Mutational analysis of a minibinder against L-threonylcarbamoyladenylate synthase

The target is L-threonylcarbamoyladenylate synthase from the Patescibacteria group: MKATLVEDLSWRKLAFLLKGGAVVVMPTDTIYGICGSALIKKTVEKIYELRKRTPQKPMIILISSLRDLKTFKINIAKKDKEILKKIWPARISVILECQGKKFEYLHRGTKTLALRLPPNNFLKNVLKISGPLVAPSANWEGETPAETALEAKKYFGKRVVYYNGGKMINQASTLIKLKNGKLEMIRKGEDWQKLKMLKLKKQ

The starting binder, which is the first reference, has 82 residues: SADEILAQIAAFVYENAPEETMQDFVPFYQKYYGKDKKEDIVKVIEDFIKYMKKKKKESKNEKKMFKTLISLLEELKEEVKK

The predicted pose of the binder on its target:
Amino acid sequence: MKATLVEDLSWRKLAFLLKGGAVVVMPTDTIYGICGSALIKKTVEKIYELRKRTPQKPMIILISSLRDLKTFKINIAKKDKEILKKIWPARISVILECQGKKFEYLHRGTKTLALRLPPNNFLKNVLKISGPLVAPSANWEGETPAETALEAKKYFGKRVVYYNGGKMINQASTLIKLKNGKLEMIRKGEDWQKLKMLKLKKQ
Amino acid sequence: SADEILAQIAAFVYENAPEETMQDFVPFYQKYYGKDKKEDIVKVIEDFIKYMKKKKKESKNEKKMFKTLISLLEELKEEVKK
Repeated sequence: MKATLVEDLSWRKLAFLLKGGAVVVMPTDTIYGICGSALIKKTVEKIYELRKRTPQKPMIILISSLRDLKTFKINIAKKDKEILKKIWPARISVILECQGKKFEYLHRGTKTLALRLPPNNFLKNVLKISGPLVAPSANWEGETPAETALEAKKYFGKRVVYYNGGKMINQASTLIKLKNGKLEMIRKGEDWQKLKMLKLKKQ
Repeated sequence: SADEILAQIAAFVYENAPEETMQDFVPFYQKYYGKDKKEDIVKVIEDFIKYMKKKKKESKNEKKMFKTLISLLEELKEEVKK
């Protein structure tokens, strides 16, 4: 069944598919994600369905620049913006407050979004064309994240496109919460040591 | 299912279509996902089939690619009608 598996590393074609609303299993800056446009509600809802009984928790959103915060109507203090400039780009996801009702399909009632500006040039190029992407791990809720496109196919079958980027053996991103200059470590993962180097409080 | 055919179309376009044709698929997918009623979705597909037939007629080197795309879009249309 090769109609849904793509082997080419052409990032422009991938970006156009994602911009249109396709759901694509693909490598990220950390692990394989099941990705889609964060700006298309039906695409986001399809990803929640495909991951089975996703809880009322937001999925991580990949962004190409700090300007994307305005796209989501995220207002942050100048102090917090300066902290984000020191953290990003990195394999660190940051929970920020999101007040808009327009984005309830993303924040799922929590009024927060988890965002990441990835350091990977391939992803940055894709995101510049596609716009922001939801990028949860490529697995059913509670199961082991796929390390290859073929492993992900066992979860999602023919309903999505698979972009083969080889085997990925990394941890998920570090997840922190940032508010009023204070950092709270939620999950220790990739790039957590960058927070230590910046002398930022972490757990 | 319609989702499976749509994924087939996406993969085919990725592998076989020039970038210009892929860019044409962006508004198609956005319109497709933007409609809720079957008859509106069918109309989106029909309009795009018409456009692809025009591109096929104008094409010198890609008629087979367009023929395959049109066939897949017709299949999607029939699946959505169910």

All structures and binding effects described here are predicted by computation, and none is measured.

The first design carries Y33S, and predicted binding is impaired. In the binder's second helix, Y33 rests against target G21, I40 and K42, whereas serine only grazes that area. Binder D3 also loses its salt bridge to target K46. The small side chain probably cannot cover the surface that the ring does, and the reference is kept.

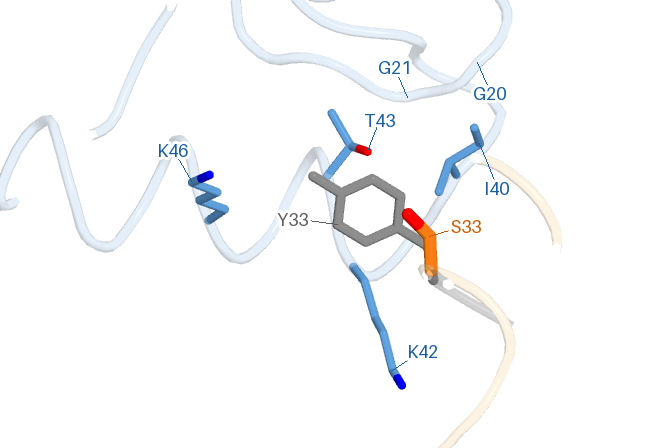
Y33S near target G21, I40 and K42, with the old side chain gray, the new one orange and target residues blue. Each close-up shows one of several predicted models, with close polar atoms joined by dashes; some don't hold up in repeat predictions, and the text doesn't count them.

The modeled complex suggests that A17I/Q30R leaves binding about the same. Binder loop residue 17 hydrogen-bonds to target K13 through its backbone, with either side chain. In the second helix, Q30 meets target G20 and hydrogen-bonds to the backbone of K19, while arginine lies against target I40 instead. This contact and a new salt bridge from binder D3 to target R159 may offset the loss. Neither mutation is retained.

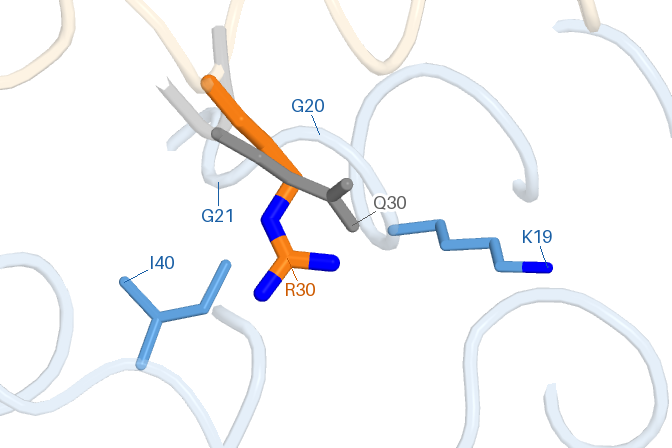
Q30R beside target K19, G20 and I40.

The P18S/M22L variant is predicted to bind more tightly than the reference. Neither proline nor serine at binder loop position 18 has a lasting contact with the target. In the second helix, leucine keeps the contacts of M22 with target K13 and F16 but gives up L17. The contacts do not explain the gain, and neither mutation can be credited alone. This design becomes the reference.

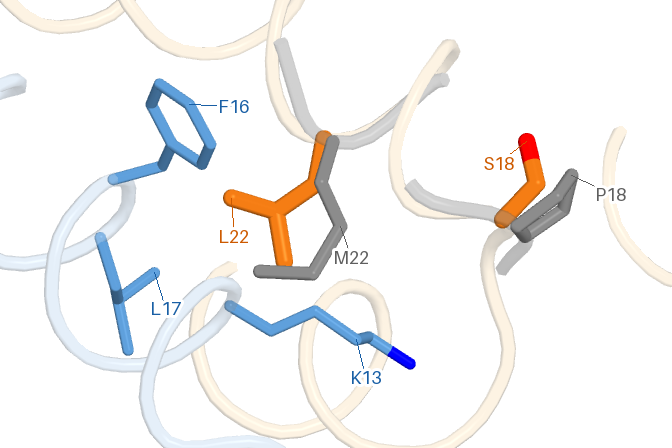
P18S/M22L with target K13, F16 and L17.

With Q30W/Y33Q in place, the binder is expected to bind less well. Tryptophan keeps the hydrogen bond to the target K19 backbone but loses a backbone-to-backbone bond that Q30 makes with target G20 in the reference. Glutamine at 33 replaces the ring's packing with hydrogen bonds to target G20, K42 and T43. Polar bonds may be a poor substitute for that packing, although either mutation could be responsible. Both are discarded.

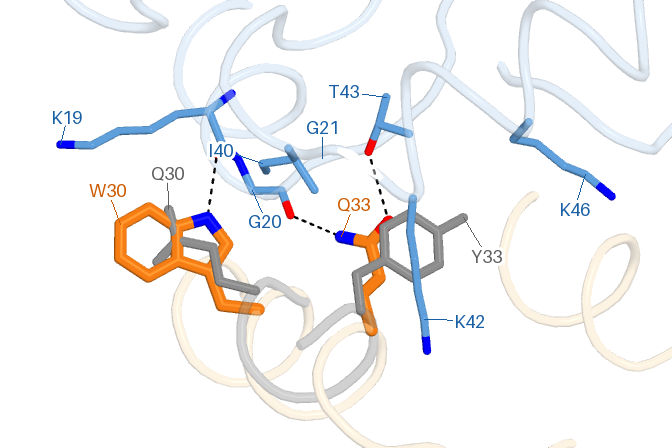
Q30W/Y33Q among target K19, G20, I40, K42 and T43.

The next design introduces E15N, and predicted binding is enhanced. Like glutamate, asparagine at this position in the binder's first helix touches target V6, but it adds a hydrogen bond to the backbone of target L5. A short, neutral amide can donate a hydrogen bond as well as accept one, which plausibly suits this stretch of exposed backbone. Elsewhere, binder A10 gains contact with target L17, and binder A17 loses its bond to target K13. E15N joins P18S/M22L in the reference.

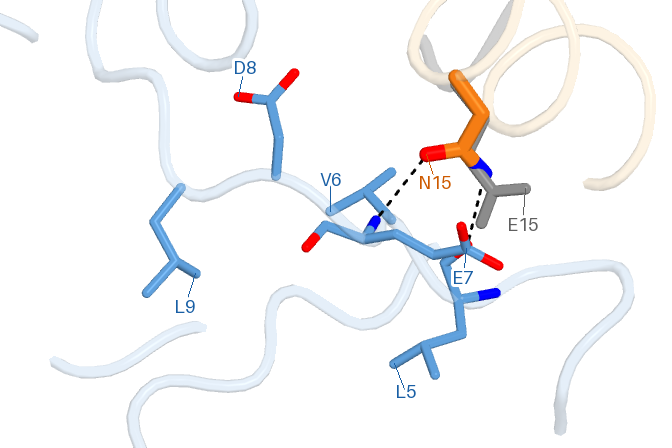
E15N alongside target L5, V6 and E7.

Modeling indicates that Q8E/Y14V loosens binding. Both sites lie in the binder's first helix, where residue 8 only brushes the target before and after. Y14, however, sits among target V6, D8, K13 and L14 and hydrogen-bonds to the backbones of D8 and S10. Valine reaches target V6, L9, K13 and L17 but has no hydroxyl to make those bonds, so Y14V is the likelier cause. The reference stands.

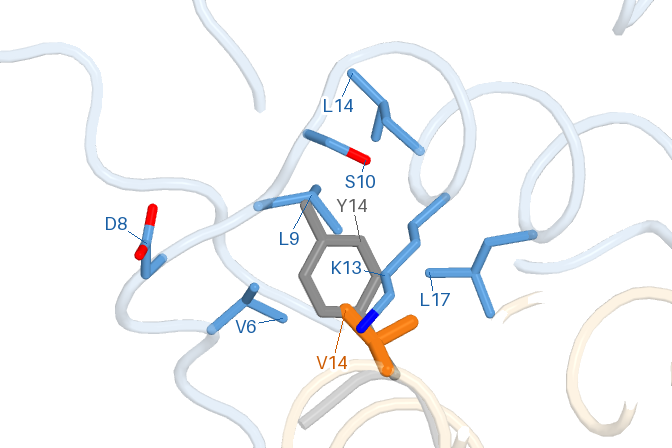
Y14V surrounded by target V6, D8, S10, K13 and L17.

The E20K/Q30K variant forms a weaker predicted complex than the reference. Residue 20, in the binder's second helix, does not engage the target steadily with either charge. Lysine at 30 loses the hydrogen bonds to target K19 and G20 and only skims the surface, while binder F25 and Y29 lose contact with target L17 and G21, respectively. These changes point toward Q30K without isolating it, and the pair is dropped.

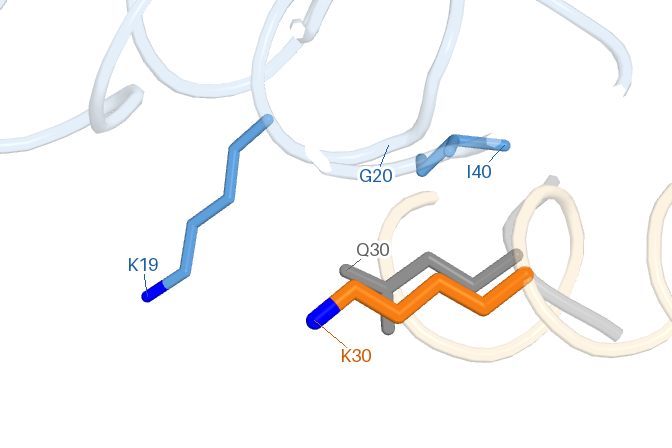
Q30K near target K19, G20 and I40.

Carrying Q23L/Q30K, the binder plausibly binds worse, according to the prediction. Leucine at 23, in the second helix, lies against target F16 just as glutamine does. K30 here stays in contact with target K19 and G20 but again makes no hydrogen bond to them, which suggests that lying against these residues is not sufficient. Neither mutation is adopted.

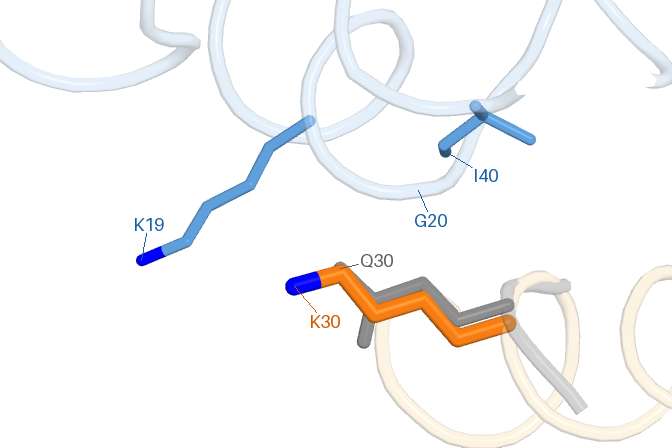
Q30K with target K19, G20 and I40.

When the binder is changed by Q30K alone, predicted binding is impaired. The hydrogen bonds to target K19 and G20 disappear, and lysine makes only glancing contact with them and with I40. Q30K is therefore unfavorable by itself and could account for both preceding results. Arginine, tolerated alongside A17I in an earlier background, also loses the K19 bond but settles against target I40, so the cost may lie in losing these bonds without compensation. Q30 stays.

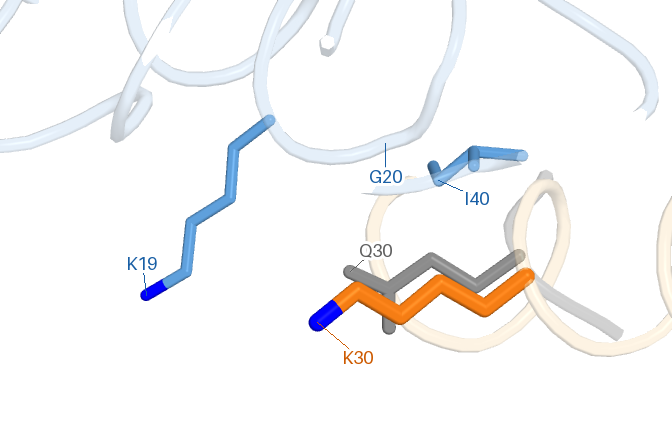
Q30K and the neighboring target residues K19, G20 and I40.

The modeled complex suggests that Y14V on its own loosens binding. Valine keeps the backbone hydrogen bond to target K13 and touches L17, but the bonds to target D8 and S10 vanish along with the ring's broad packing. Binder N15 also loses contact with target V6. The loss thus does not require Q8E, and probably reflects the missing ring, hydroxyl or both. The reference keeps Y14.

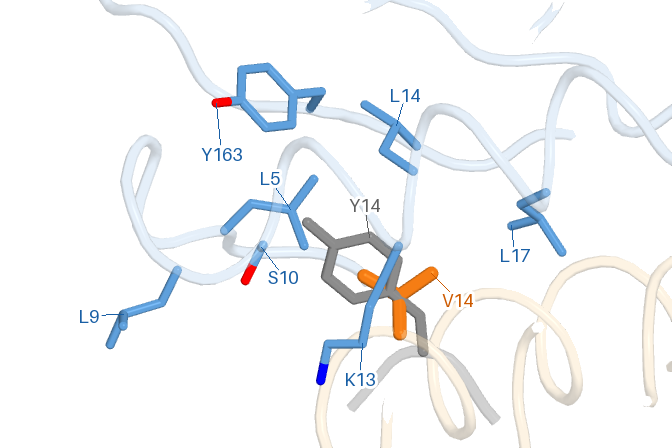
Y14V near target L9, S10, K13, L14 and L17.

The Y14V/Q23L variant is computed to bind less tightly than the reference. L23 preserves the contact with target F16, and V14 meets target V6, K13 and L17 without bonding to D8 or S10. Binder Q30 also loses its hydrogen bonds to target K19 and G20. A more hydrophobic residue at 23 apparently does not make up for the tyrosine, and the design is set aside.

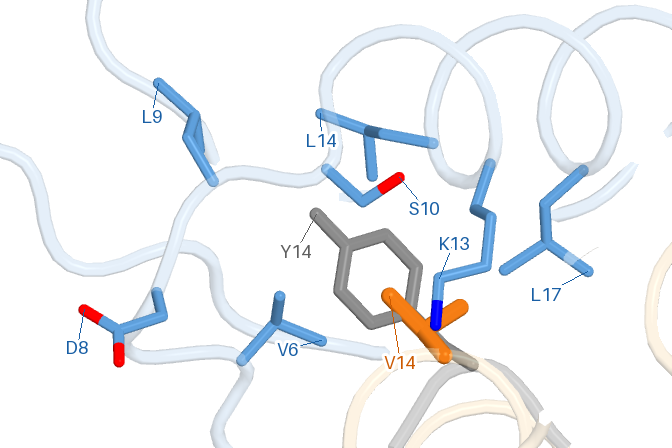
Y14V among target V6, D8, S10, K13 and L17.

With D3E in place, the binder is expected to bind worse. In the first helix, D3 forms a salt bridge with target K46, and the longer glutamate bridges to both K46 and R159. Farther away, binder Q30 loses its backbone bond to target G20, and binder F25 and Y33 lose contact with target L17 and I40, although binder A17 and Y33 gain backbone bonds. The extra salt bridge may come at the price of a shifted second helix. D3 is retained.

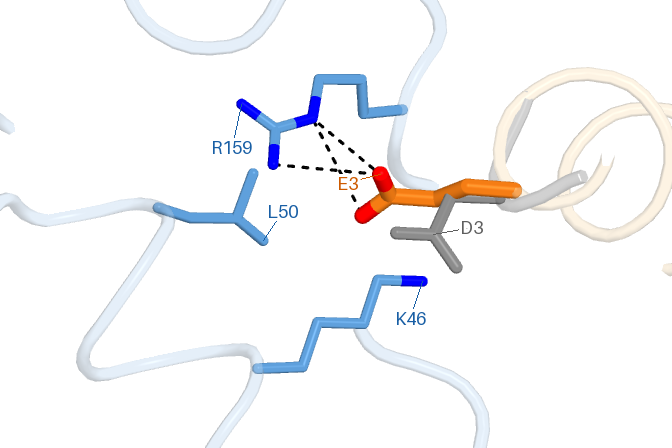
D3E with target K46, L50 and R159.

The binder is next changed by P27A, and the predicted consequence is weaker binding. Neither residue at this second-helix position holds a contact with the target. Nearby, however, binder V26 parts from target K19, Q30 loses its backbone bond to target G20, and Y33 leaves target G21 while gaining a backbone bond to K42. Proline often bends a helix, and here it may help to position these neighbors. The reference is unchanged.

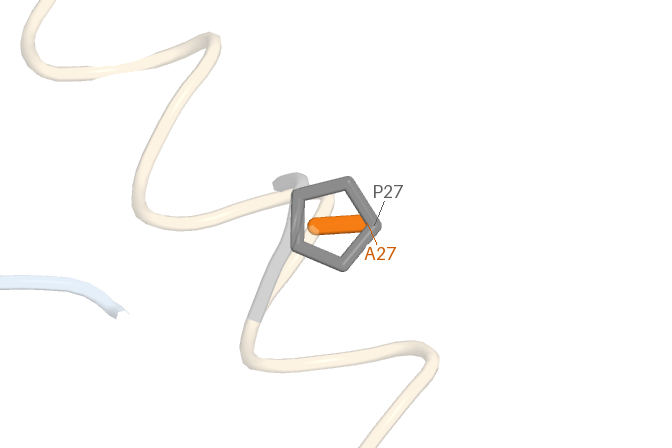
P27A, with no target residue close enough to be drawn.

Modeling indicates that E20K leaves binding essentially unchanged. Neither side chain contacts the target consistently, which probably explains why the charge reversal is tolerated, and binder A17 regains its backbone bond to target K13. This supports Q30K as the source of the loss in E20K/Q30K. E20K is not carried forward.

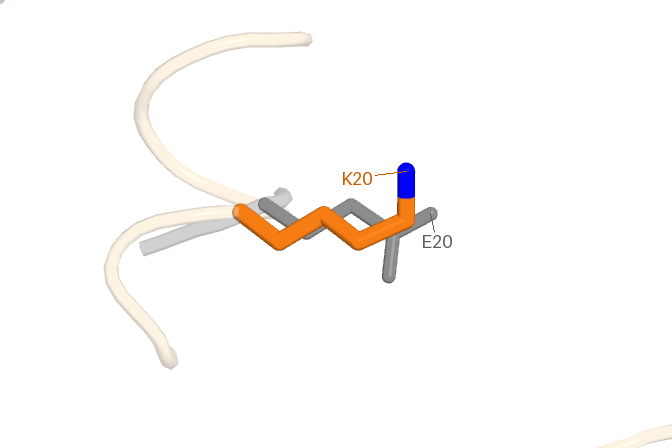
E20K, with no target residue within drawing range.

The A10V/Y33F variant is predicted to bind far less tightly than the reference. In the binder's first helix, valine keeps the contact of A10 with target L17 and adds V161. Phenylalanine at 33 stays against target K42 and bonds to it through the backbone, but loses G21 and I40. Binder N15, V26 and Q30 also lose interactions. The bulkier valine may displace the first helix, or the tyrosine hydroxyl may help seat the ring, but the two effects cannot be separated. Both mutations are rejected.

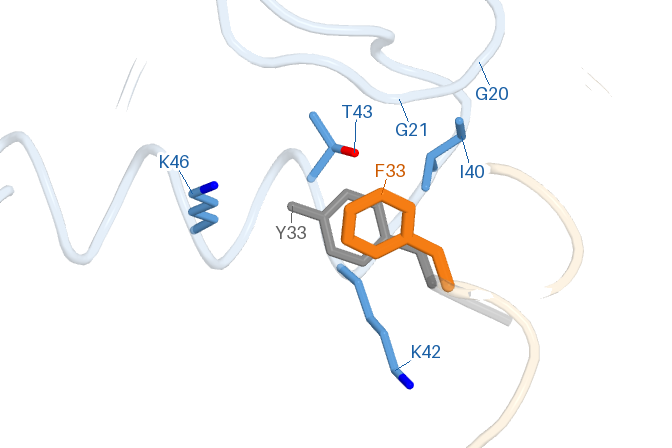
Y33F beside target G21, I40 and K42.

The best design overall carries E15N/P18S/M22L, has a confidently modeled interface and is predicted to bind better than the starting binder: SADEILAQIAAFVYNNASEETLQDFVPFYQKYYGKDKKEDIVKVIEDFIKYMKKKKKESKNEKKMFKTLISLLEELKEEVKK

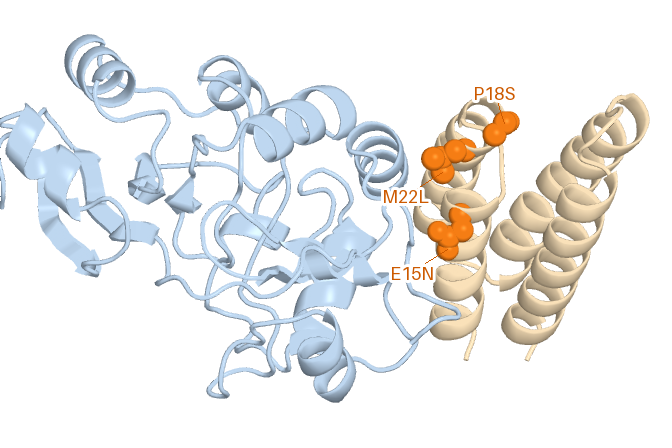
The final complex, with the target pale blue, the binder pale orange and the side chains of E15N/P18S/M22L as orange spheres.

Against this target, the predictions favor two helices that combine packing with hydrogen bonds to the target's backbone. In the binder's first helix, they prefer tyrosine at 14, reaching the backbones of target D8 and S10, and asparagine at 15, bonding to that of L5. In the second, they favor keeping glutamine at 30 against target K19 and G20, and tyrosine at 33 across target G21, I40 and K42. Binder A10, L22, Q23, F25 and V26 cover the hydrophobic patch at target F16 and L17, with L22 supported only in combination with S18. Acidic binder residues D3, E19 and D36 pair with target K46, R12 and K42, respectively, although only D3 is tested.

The predictions disfavor valine at binder position 14, lysine at 30 and serine at 33, as well as the pairs Q30W/Y33Q and especially A10V/Y33F. They also caution against judging a mutation by its own contacts alone: D3E adds a salt bridge and P27A alters a residue with no lasting target contact, yet both weaken predicted binding.